# An antibody against the strands of ribosomal protein bS6

Picture a leucine on a beta strand, with a phenylalanine and an arginine just before it in the chain. It belongs to our target, small ribosomal subunit protein bS6 from Candidatus Gottesmanbacteria.

Here is the target: MRTYELMVVAKPDFPVDDEARRKSLVQDLVGEGVSVDTISVVGKKRLAYEIKKQTEGVYLLATLTGQSIKNAEIQKRANVNASVLRFLLIIKH

And here is the antibody Fv we started from: VH: EVKLVESGGGLVKLGGSLKLSCAASGFTFSKYYMSWVRQTPEKRLELVAAINPDGSSTYYPDTVKGLFTISRDNAKNTLYLQMSRLKSEDTALYYCTRDEVLGGFFIGIKYWGQGTSVTVSS VL: DIVLTQSTSSLSASLGDRVTITCRASQDIYNFLSWYQQRPDGTVKLLIYYADLLQSGVPSRFSGSGSGTDYSLTITNLEQEDIATYFCQQSVDNDGWTFGGGTKLEIK

Backbone model:
């Protein structure tokens, strides 16, 4: 079991104040076998460049516990999720 | 081997203009974010401009906004900084940098040039 | 702008020592912090990114730690080539990257 951090950038209109929506967004990205331990709302920030015509995004920082979480698997799920602009997966320990 | 070579620095009078160039090689230039970072005589590092891969989006801190213009020529693998209305506080060593982006996030500057020196005299 | 403070501007240590350089941010930067080494000849090298990830080609005697507003760079087994100035940099705000003031390391 390893710990990970996942930064997710969602569309600016994502209902970030809804805890259930935050949790389902992250859980859908990481899959059923991954424990989503915490989700912090970083806030709405300007993007370094446009993504899907957006100049801003809502940043969420999640901590995860799981076995061998793969970037490619999250990318596949992110590609089909209209609310997700981008993500960054970091292995902590 | 990634190489960034700055040129165009020199001595310039207050209120003058100067254009810096950075020749890039050893990578696909058009795929990377690029920046100019300066080091003042007090040894402080400051970002002065950044530009995305196709040149459609730029960033400037308020201190130089409206005075400096970053641009790129992807056919010539060259980054530029046009400086105008120069002030004494613009005296610095100007570095060309290739910015590292992972998953759409800026994470650091892996490649720095040697720098080109700009001195603004009264 | 997010201000990064390196409270120690100059540090003197002996070969083989363990040294720690600190960087404090004026607000949470969510581990978007990198460390750079500037050698006396002016060359700049990325050491650490995302607070604690070691850049490829950097010796393992360098390490990063911290979270929130408080971050550190640790060098163990100090060597002569470690004479340099060390800078932290935050990149949490894509429009406002800022650097710490630097910590000059000397070997006595």
């Amino acid at each position: 079991m390893r710990t990970y951090e996942l930064m997710v950038v969602a569309k600016p209109d994502f209902p970030v104040d809804d805890e259930a929506r935050r949790k389902s967004l992250v859980q859908d990205l990481v899959g059923e076998g991954v424990s989503v331990d915490t989700i912090s709302v970083v806030g709405k920030k300007r993007l370094a460049y446009e993504i899907k015509k957006q100049t801003e995004g809502v940043y969420l920082l999640a901590t995860l516990t799981g076995q061998s979480i793969k970037n490619a698997e999250i990318q596949k799920r992110a590609n089909v999720n209209a609310s997700v602009l981008r993500f960054l997966l970091i292995i902590k320990h | 081997e990634v190489k960034l070579v700055e040129s165009g620095g020199g001595l310039v009078k207050l209120g003058g203009s100067l254009k810096l160039s950075c020749a890039a090689s050893g990578f696909t230039f058009s795929k990377y974010y690029m920046s100019w970072v300066r080091q003042t005589p007090e040894k402080r590092l400051e970002l002065v401009a950044a530009i995305n891969p196709d040149g459609s989006s730029t960033y400037y801190p308020d201190t130089v906004k409206g005075l400096f213009t970053i641009s790129r020529d992807n056919a010539k693998n060259t980054l530029y900084l046009q400086m105008s209305r120069l002030k004494s506080e613009d005296t610095a060593l100007y570095y060309c940098t290739r910015d590292e982006v992972l998953g759409g996030f800026f994470i650091g500057i892996k490649y720095w040039g040697q720098g080109t020196s700009v001195t603004v005299s009264s | 702008d997010i201000v990064l403070t390196q409270s120690t501007s100059s540090l003197s240590a002996s070969l083989g020592d363990r040294v720690t350089i600190t960087c404090r941010a004026s607000q949470d930067i969510y581990n978007f912090l990198s460390w750079y080494q500037q050698r006396p000849d002016g060359t700049v090298k990325l050491l650490i990114y995302y607070a604690d990830l070691l850049q490829s080609g950097v010796p393992s005697r360098f390490s990063g730690s911290g979270s929130g507003t408080d971050y550190s760079l640790t060098i163990t087994n100090l060597e002569q080539e470690d004479i340099a100035t060390y800078f932290c940099q935050q990149s949490v705000d894509n429009d406002g990257w800022t650097f710490g003031g630097g910590t000059k390391l000397e070997i006595k």

That leucine is L88. I'll mark antibody residues HC or LC, for heavy or light chain, and number each chain sequentially; residues without either label are the target's. Every structure was a model, and every effect on binding was predicted from such models, not measured. Each variant was built on the best design so far, which I'll call the template.

## HC CDR3 and the strand around L88

We began with HC G103N, in CDR3, and the predicted outcome was a gain of affinity. The starting antibody could not be placed reliably on the target. With asparagine it could, although the new side chain only brushed N71, Q75, R86 and F87. Such light contacts explained little, so perhaps replacing a flexible glycine steadied the loop. This variant became the template.

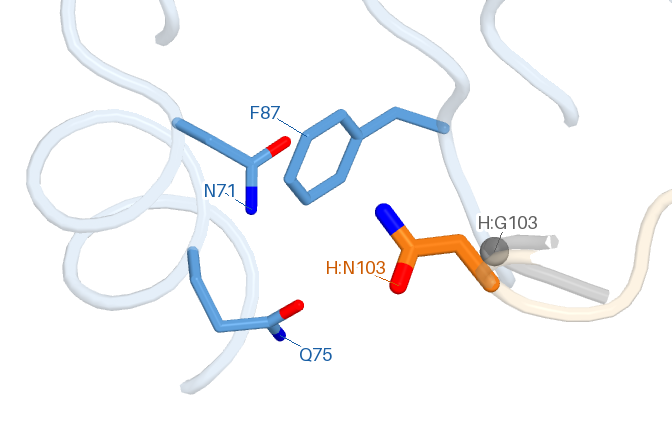
HC G103N beside target N71, Q75 and F87, with the old residue in gray, the new one in orange and the target's residues in blue. Only one of the repeated predictions is pictured each time, with dashes for its possible hydrogen bonds; the text follows the consensus of the predictions, so the two can differ.

HC F105L, two positions along, was predicted to impair binding, and severely. The phenylalanine had lain against M7, V9, Y59, R86, F87 and L88, a largely hydrophobic patch spanning several strands. With leucine, no dependable binding mode emerged. I infer that this patch suited a broad, flat ring. The template stayed.

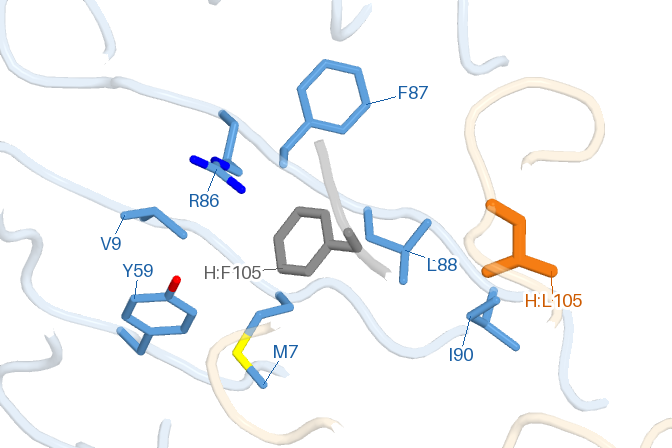
HC F105L laid onto the template's pose, among target M7, V9, Y59, R86, F87, L88 and I90.

Owing to HC F105L together with LC N31I and LC Y50T, the modelled complex weakened greatly, and its arrangement became uncertain. In the template, LC N31 in CDR1 had grazed E5 and K92, while LC Y50 in CDR2 had hydrogen-bonded to E5 and rested on I90. Since HC F105L was damaging alone, we could not tell what the other substitutions cost.

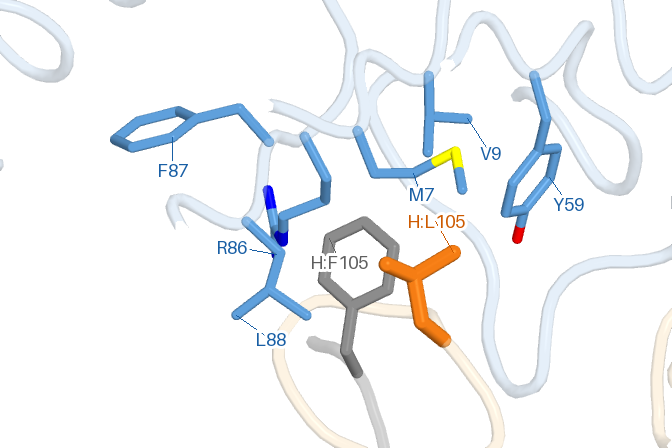
HC F105L with target M7, V9, Y59, R86, F87 and L88.

Under HC F105I, predicted affinity for the target went down, though less steeply than with leucine. Again the antibody found no convincing position. Isoleucine is thoroughly hydrophobic, so greasiness alone apparently could not replace the ring's reach from M7 and V9 to L88.

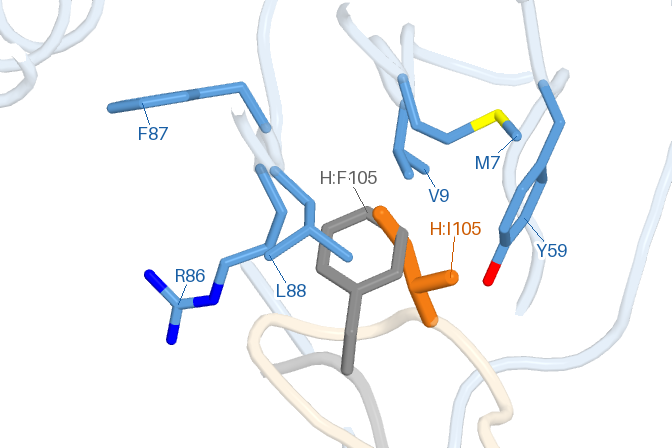
HC F105I with target M7, V9, Y59, R86, F87 and L88.

All told, the variant with HC S57D, HC F105Q and HC I107L was predicted to bind far more weakly, and it gave no trustworthy pose. HC S57, in CDR2, had hydrogen-bonded to the backbone of A48 and leaned on Y49, while HC I107 had just reached L88. A polar glutamine in place of the ring was the obvious suspect, but this variant did not isolate it. We kept the template.

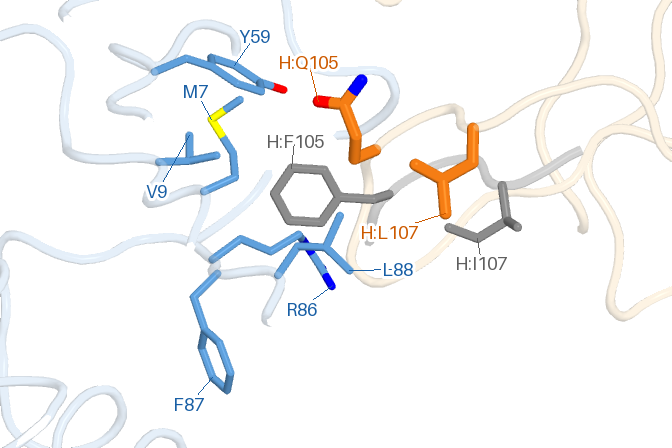
HC F105Q and HC I107L with target M7, V9, Y59, R86, F87 and L88.

## Between L88 and the loop at A48

Next came HC Y33W, HC L102I and LC I29V, for which the prediction was a gain of affinity. In CDR1, HC Y33 had rested on Y49, and the larger tryptophan lay against A48 instead. HC 102 met L88 before and after, and LC 29 had no lasting contact either way. Elsewhere, LC N94 gained a hydrogen bond to Y59. No single substitution could claim the credit, and all three entered the template.

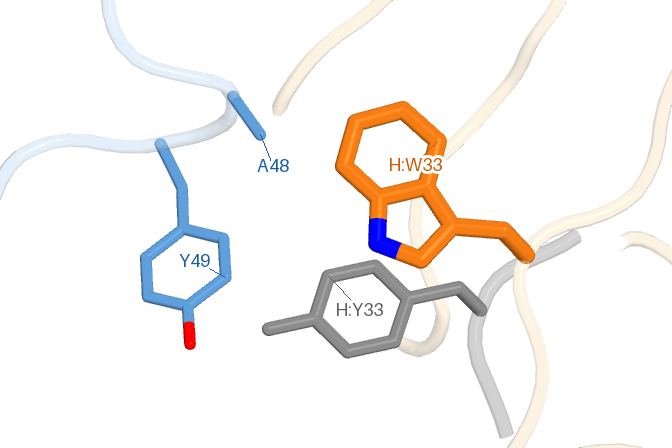
HC Y33W beside target A48 and Y49.

The combination of HC T58Q, HC F106I and HC I107F was expected to impair binding. Locally it looked attractive: HC I106 reached A48 and HC F107 settled on L88, while HC 58 stayed off the target. But the whole pose shifted. It picked up contacts with S40, K45 and R46, while HC I102 and LC F32 left L88, and HC N103 lost a hydrogen bond it had by then formed to the backbone of F87. That seemed a poor trade, and none of these substitutions was kept.

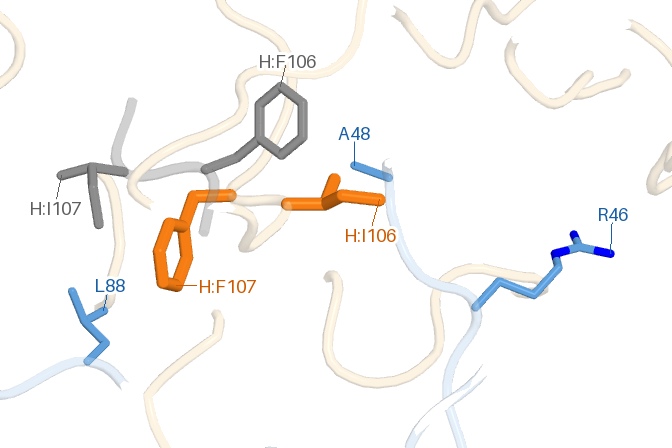
HC F106I and HC I107F with target R46, A48 and L88.

## The CDR3 loops of both chains

Owing to LC V92F, in CDR3, the modelled complex strengthened. Valine had only skimmed K45, whereas phenylalanine lay against V42, K45 and Y59. A ring can cover the hydrocarbon stem of a lysine as well as its nonpolar neighbors, which may explain the gain. HC I107 also closed onto L88, and LC N94 onto L47, although LC Y30 left L61 and LC D93 lost its salt bridge to K45. We carried this substitution forward.

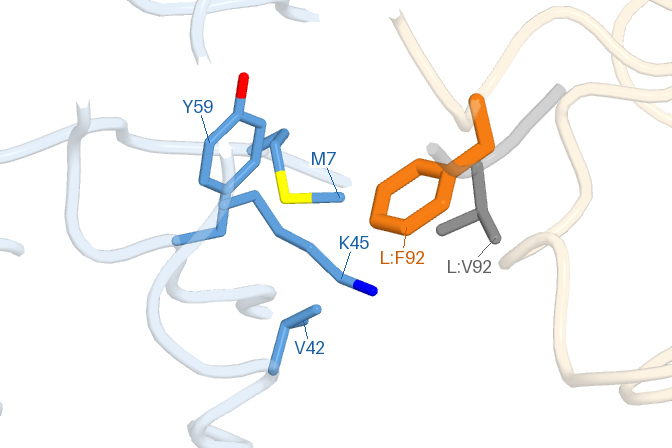
LC V92F among target M7, V42, K45 and Y59.

Under HC I107A, computed affinity went down sharply. Isoleucine had been pressed against L88, and alanine made no lasting contact; LC N94 also came away from L47. A methyl group was presumably too short to fill the space beside the target's leucine. The template stood.

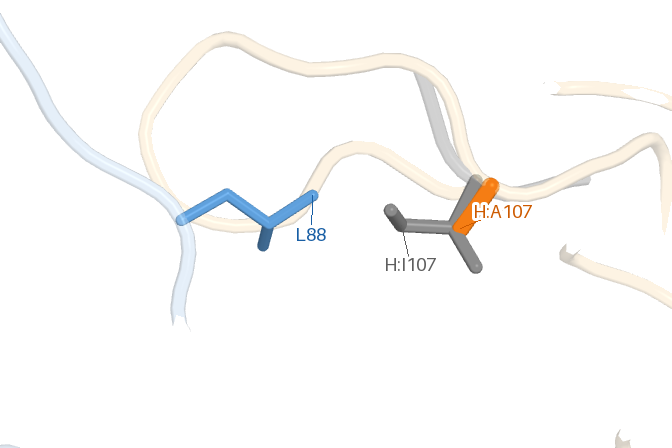
HC I107A beside target L88.

All told, the variant with HC N103G, LC F92M and LC N94L was expected to bind more weakly. Glycine gave up the hydrogen bond to the backbone of F87. Leucine kept the contacts with L47 and A48 but lost the bond to the backbone of R46, and methionine held K45 and Y59 while exchanging V42 for M7. With so much packing preserved, the missing hydrogen bonds were a plausible cause, though not an isolated one. We set this variant aside.

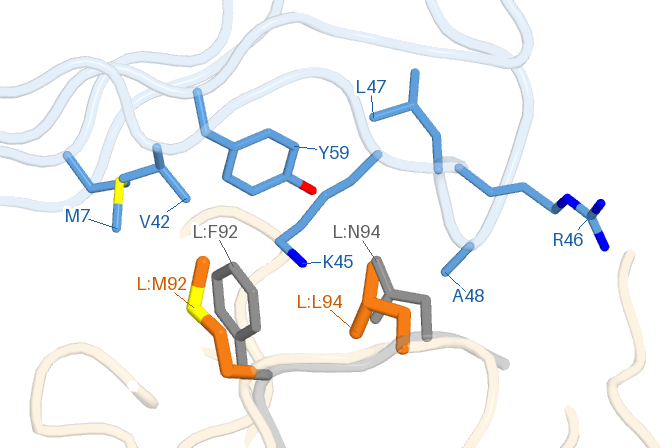
LC N94L and LC F92M with target M7, V42, K45, R46, L47, A48 and Y59.

For LC N94S, the prediction was essentially no change in affinity. Serine kept the hydrogen bond to the backbone of R46 and the contact with A48, but no longer lay against L47. That suggested a small polar residue was enough here. The template retained its asparagine.

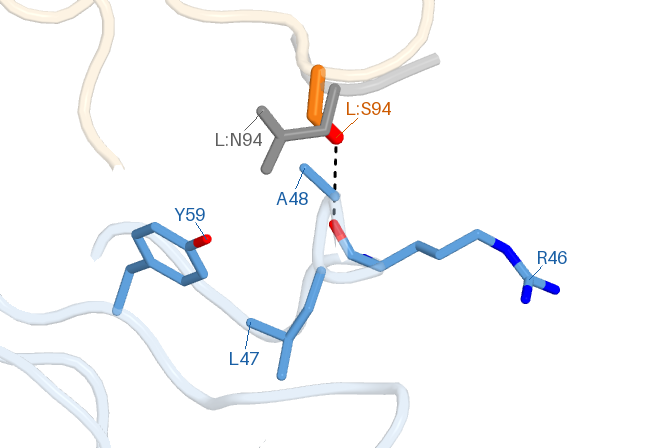
LC N94S with target R46, L47, A48 and Y59.

HC I107L, this time alone, was predicted to improve binding. Both isomers sat against L88, so the contacts did not explain the difference; perhaps leucine's branching fitted more comfortably. Notice that we had already met this substitution alongside HC S57D and HC F105Q, on an earlier template, where any benefit was hidden. Now it joined the template.

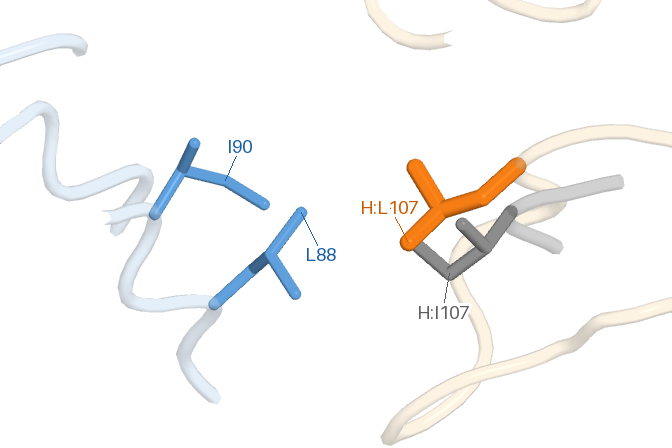
HC I107L beside target L88 and I90.

## Around Y49 and the charged rim

Owing to HC S57R, HC G104D and HC F105L, the predicted complex weakened greatly. Both HC 57 and HC 104 had made only glancing contacts. Now the arginine rested on Y49, and the aspartate hydrogen-bonded to Y49 and formed a salt bridge with R86. Yet leucine at HC 105 retained only L88 from the patch the ring had covered. The new polar contacts apparently could not pay for that loss, and the template stayed.

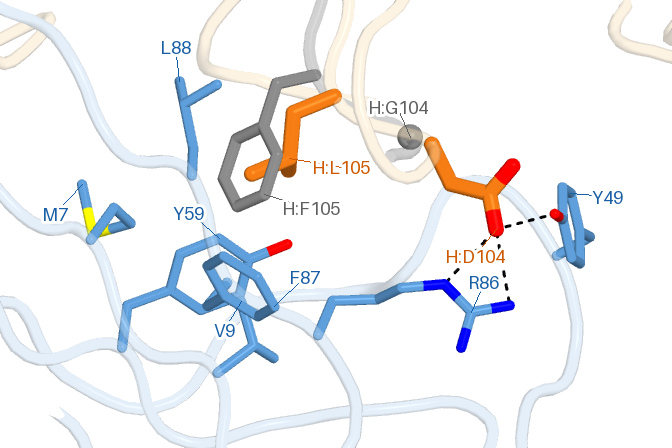
HC F105L and HC G104D with target M7, V9, Y49, Y59, R86, F87 and L88.

Under HC W33V, expected affinity went down. In this template the tryptophan lay against Y49, and valine had no steady hold on the target. Tyrosine and tryptophan had both reached that loop, so the position seemed to need a large side chain. We kept tryptophan.

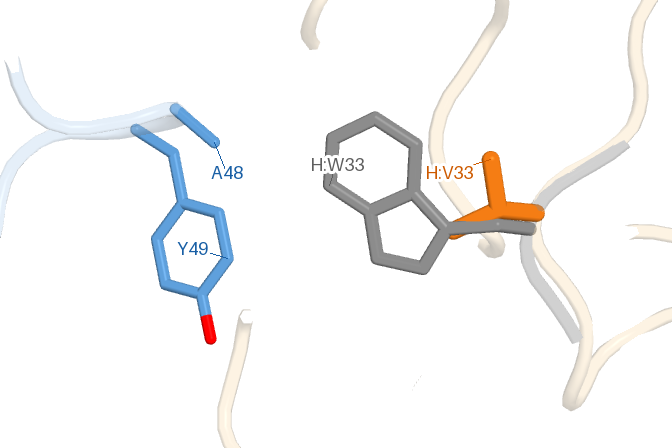
HC W33V beside target A48 and Y49.

All told, the variant with LC Y30F, LC Y50D and LC D93Q was computed to bind far more weakly. LC Y50 had hydrogen-bonded to E5 and covered I90. Aspartate gave up both and put a negative charge near E5, although it gained a salt bridge and a backbone hydrogen bond with K92. LC F30 kept V42 and added L61, and LC 93, previously out of contact, grazed K45. Elsewhere, the backbone of LC F92 bonded to K45, while LC F32 left L88. I suspect the lost ring and the charge repulsion, but the substitutions were not tried separately.

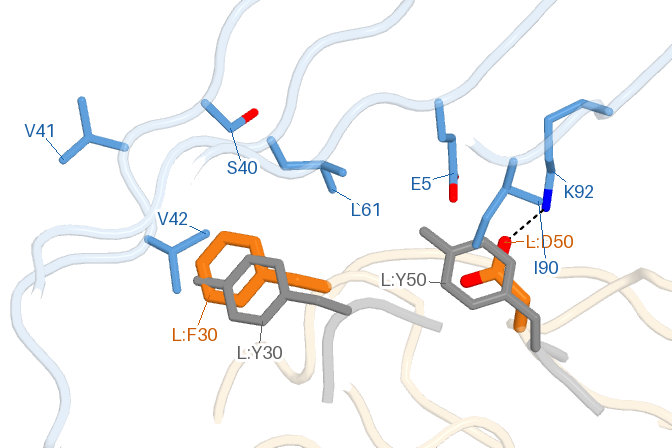
LC Y50D and LC Y30F with target E5, S40, V41, V42, L61, I90 and K92.

## The whole interface

The best design overall carried HC Y33W, HC L102I, HC G103N and HC I107L, with LC I29V and LC V92F. It was predicted to bind far better than the start, and its interface was modelled with confidence.

Here is its sequence: VH: EVKLVESGGGLVKLGGSLKLSCAASGFTFSKYWMSWVRQTPEKRLELVAAINPDGSSTYYPDTVKGLFTISRDNAKNTLYLQMSRLKSEDTALYYCTRDEVINGFFLGIKYWGQGTSVTVSS VL: DIVLTQSTSSLSASLGDRVTITCRASQDVYNFLSWYQQRPDGTVKLLIYYADLLQSGVPSRFSGSGSGTDYSLTITNLEQEDIATYFCQQSFDNDGWTFGGGTKLEIK

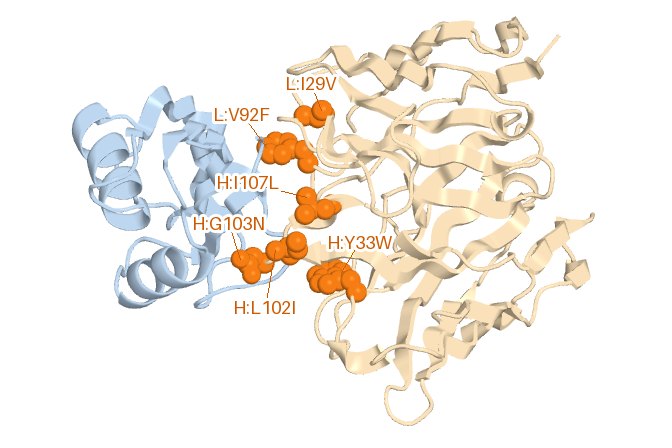
The final complex, with the target in pale blue, the antibody in pale orange and the side chains that differ from the start as orange spheres.

So what did this target want? Above all, the predictions favored phenylalanine at HC 105, spread across M7, V9, Y59 and the stretch from R86 to L88. They favored hydrophobic company for L88, from HC I102, LC F32 and a leucine at HC 107. On the flanks they preferred aromatic rings, at HC 33 against the loop bearing Y49 and at LC 92 against V42 and K45.

Around that core, the favored polar residues were asparagine at HC 103, bonding to the backbone of F87, and asparagine or serine at LC 94, bonding to the backbone of R46. The best model also answered E5 with hydrogen bonds from LC Y50 and LC N31, and paired LC D52 with K92 and LC D95 with R46, though those salt bridges were never tested by substitution.

The predictions argued against replacing the ring at HC 105 with an aliphatic side chain, against shrinking HC 107 or HC 33 and, less certainly, against an acid at LC 50 beside E5. In these models, extra contacts at the rim did not rescue variants that gave up packing at the center.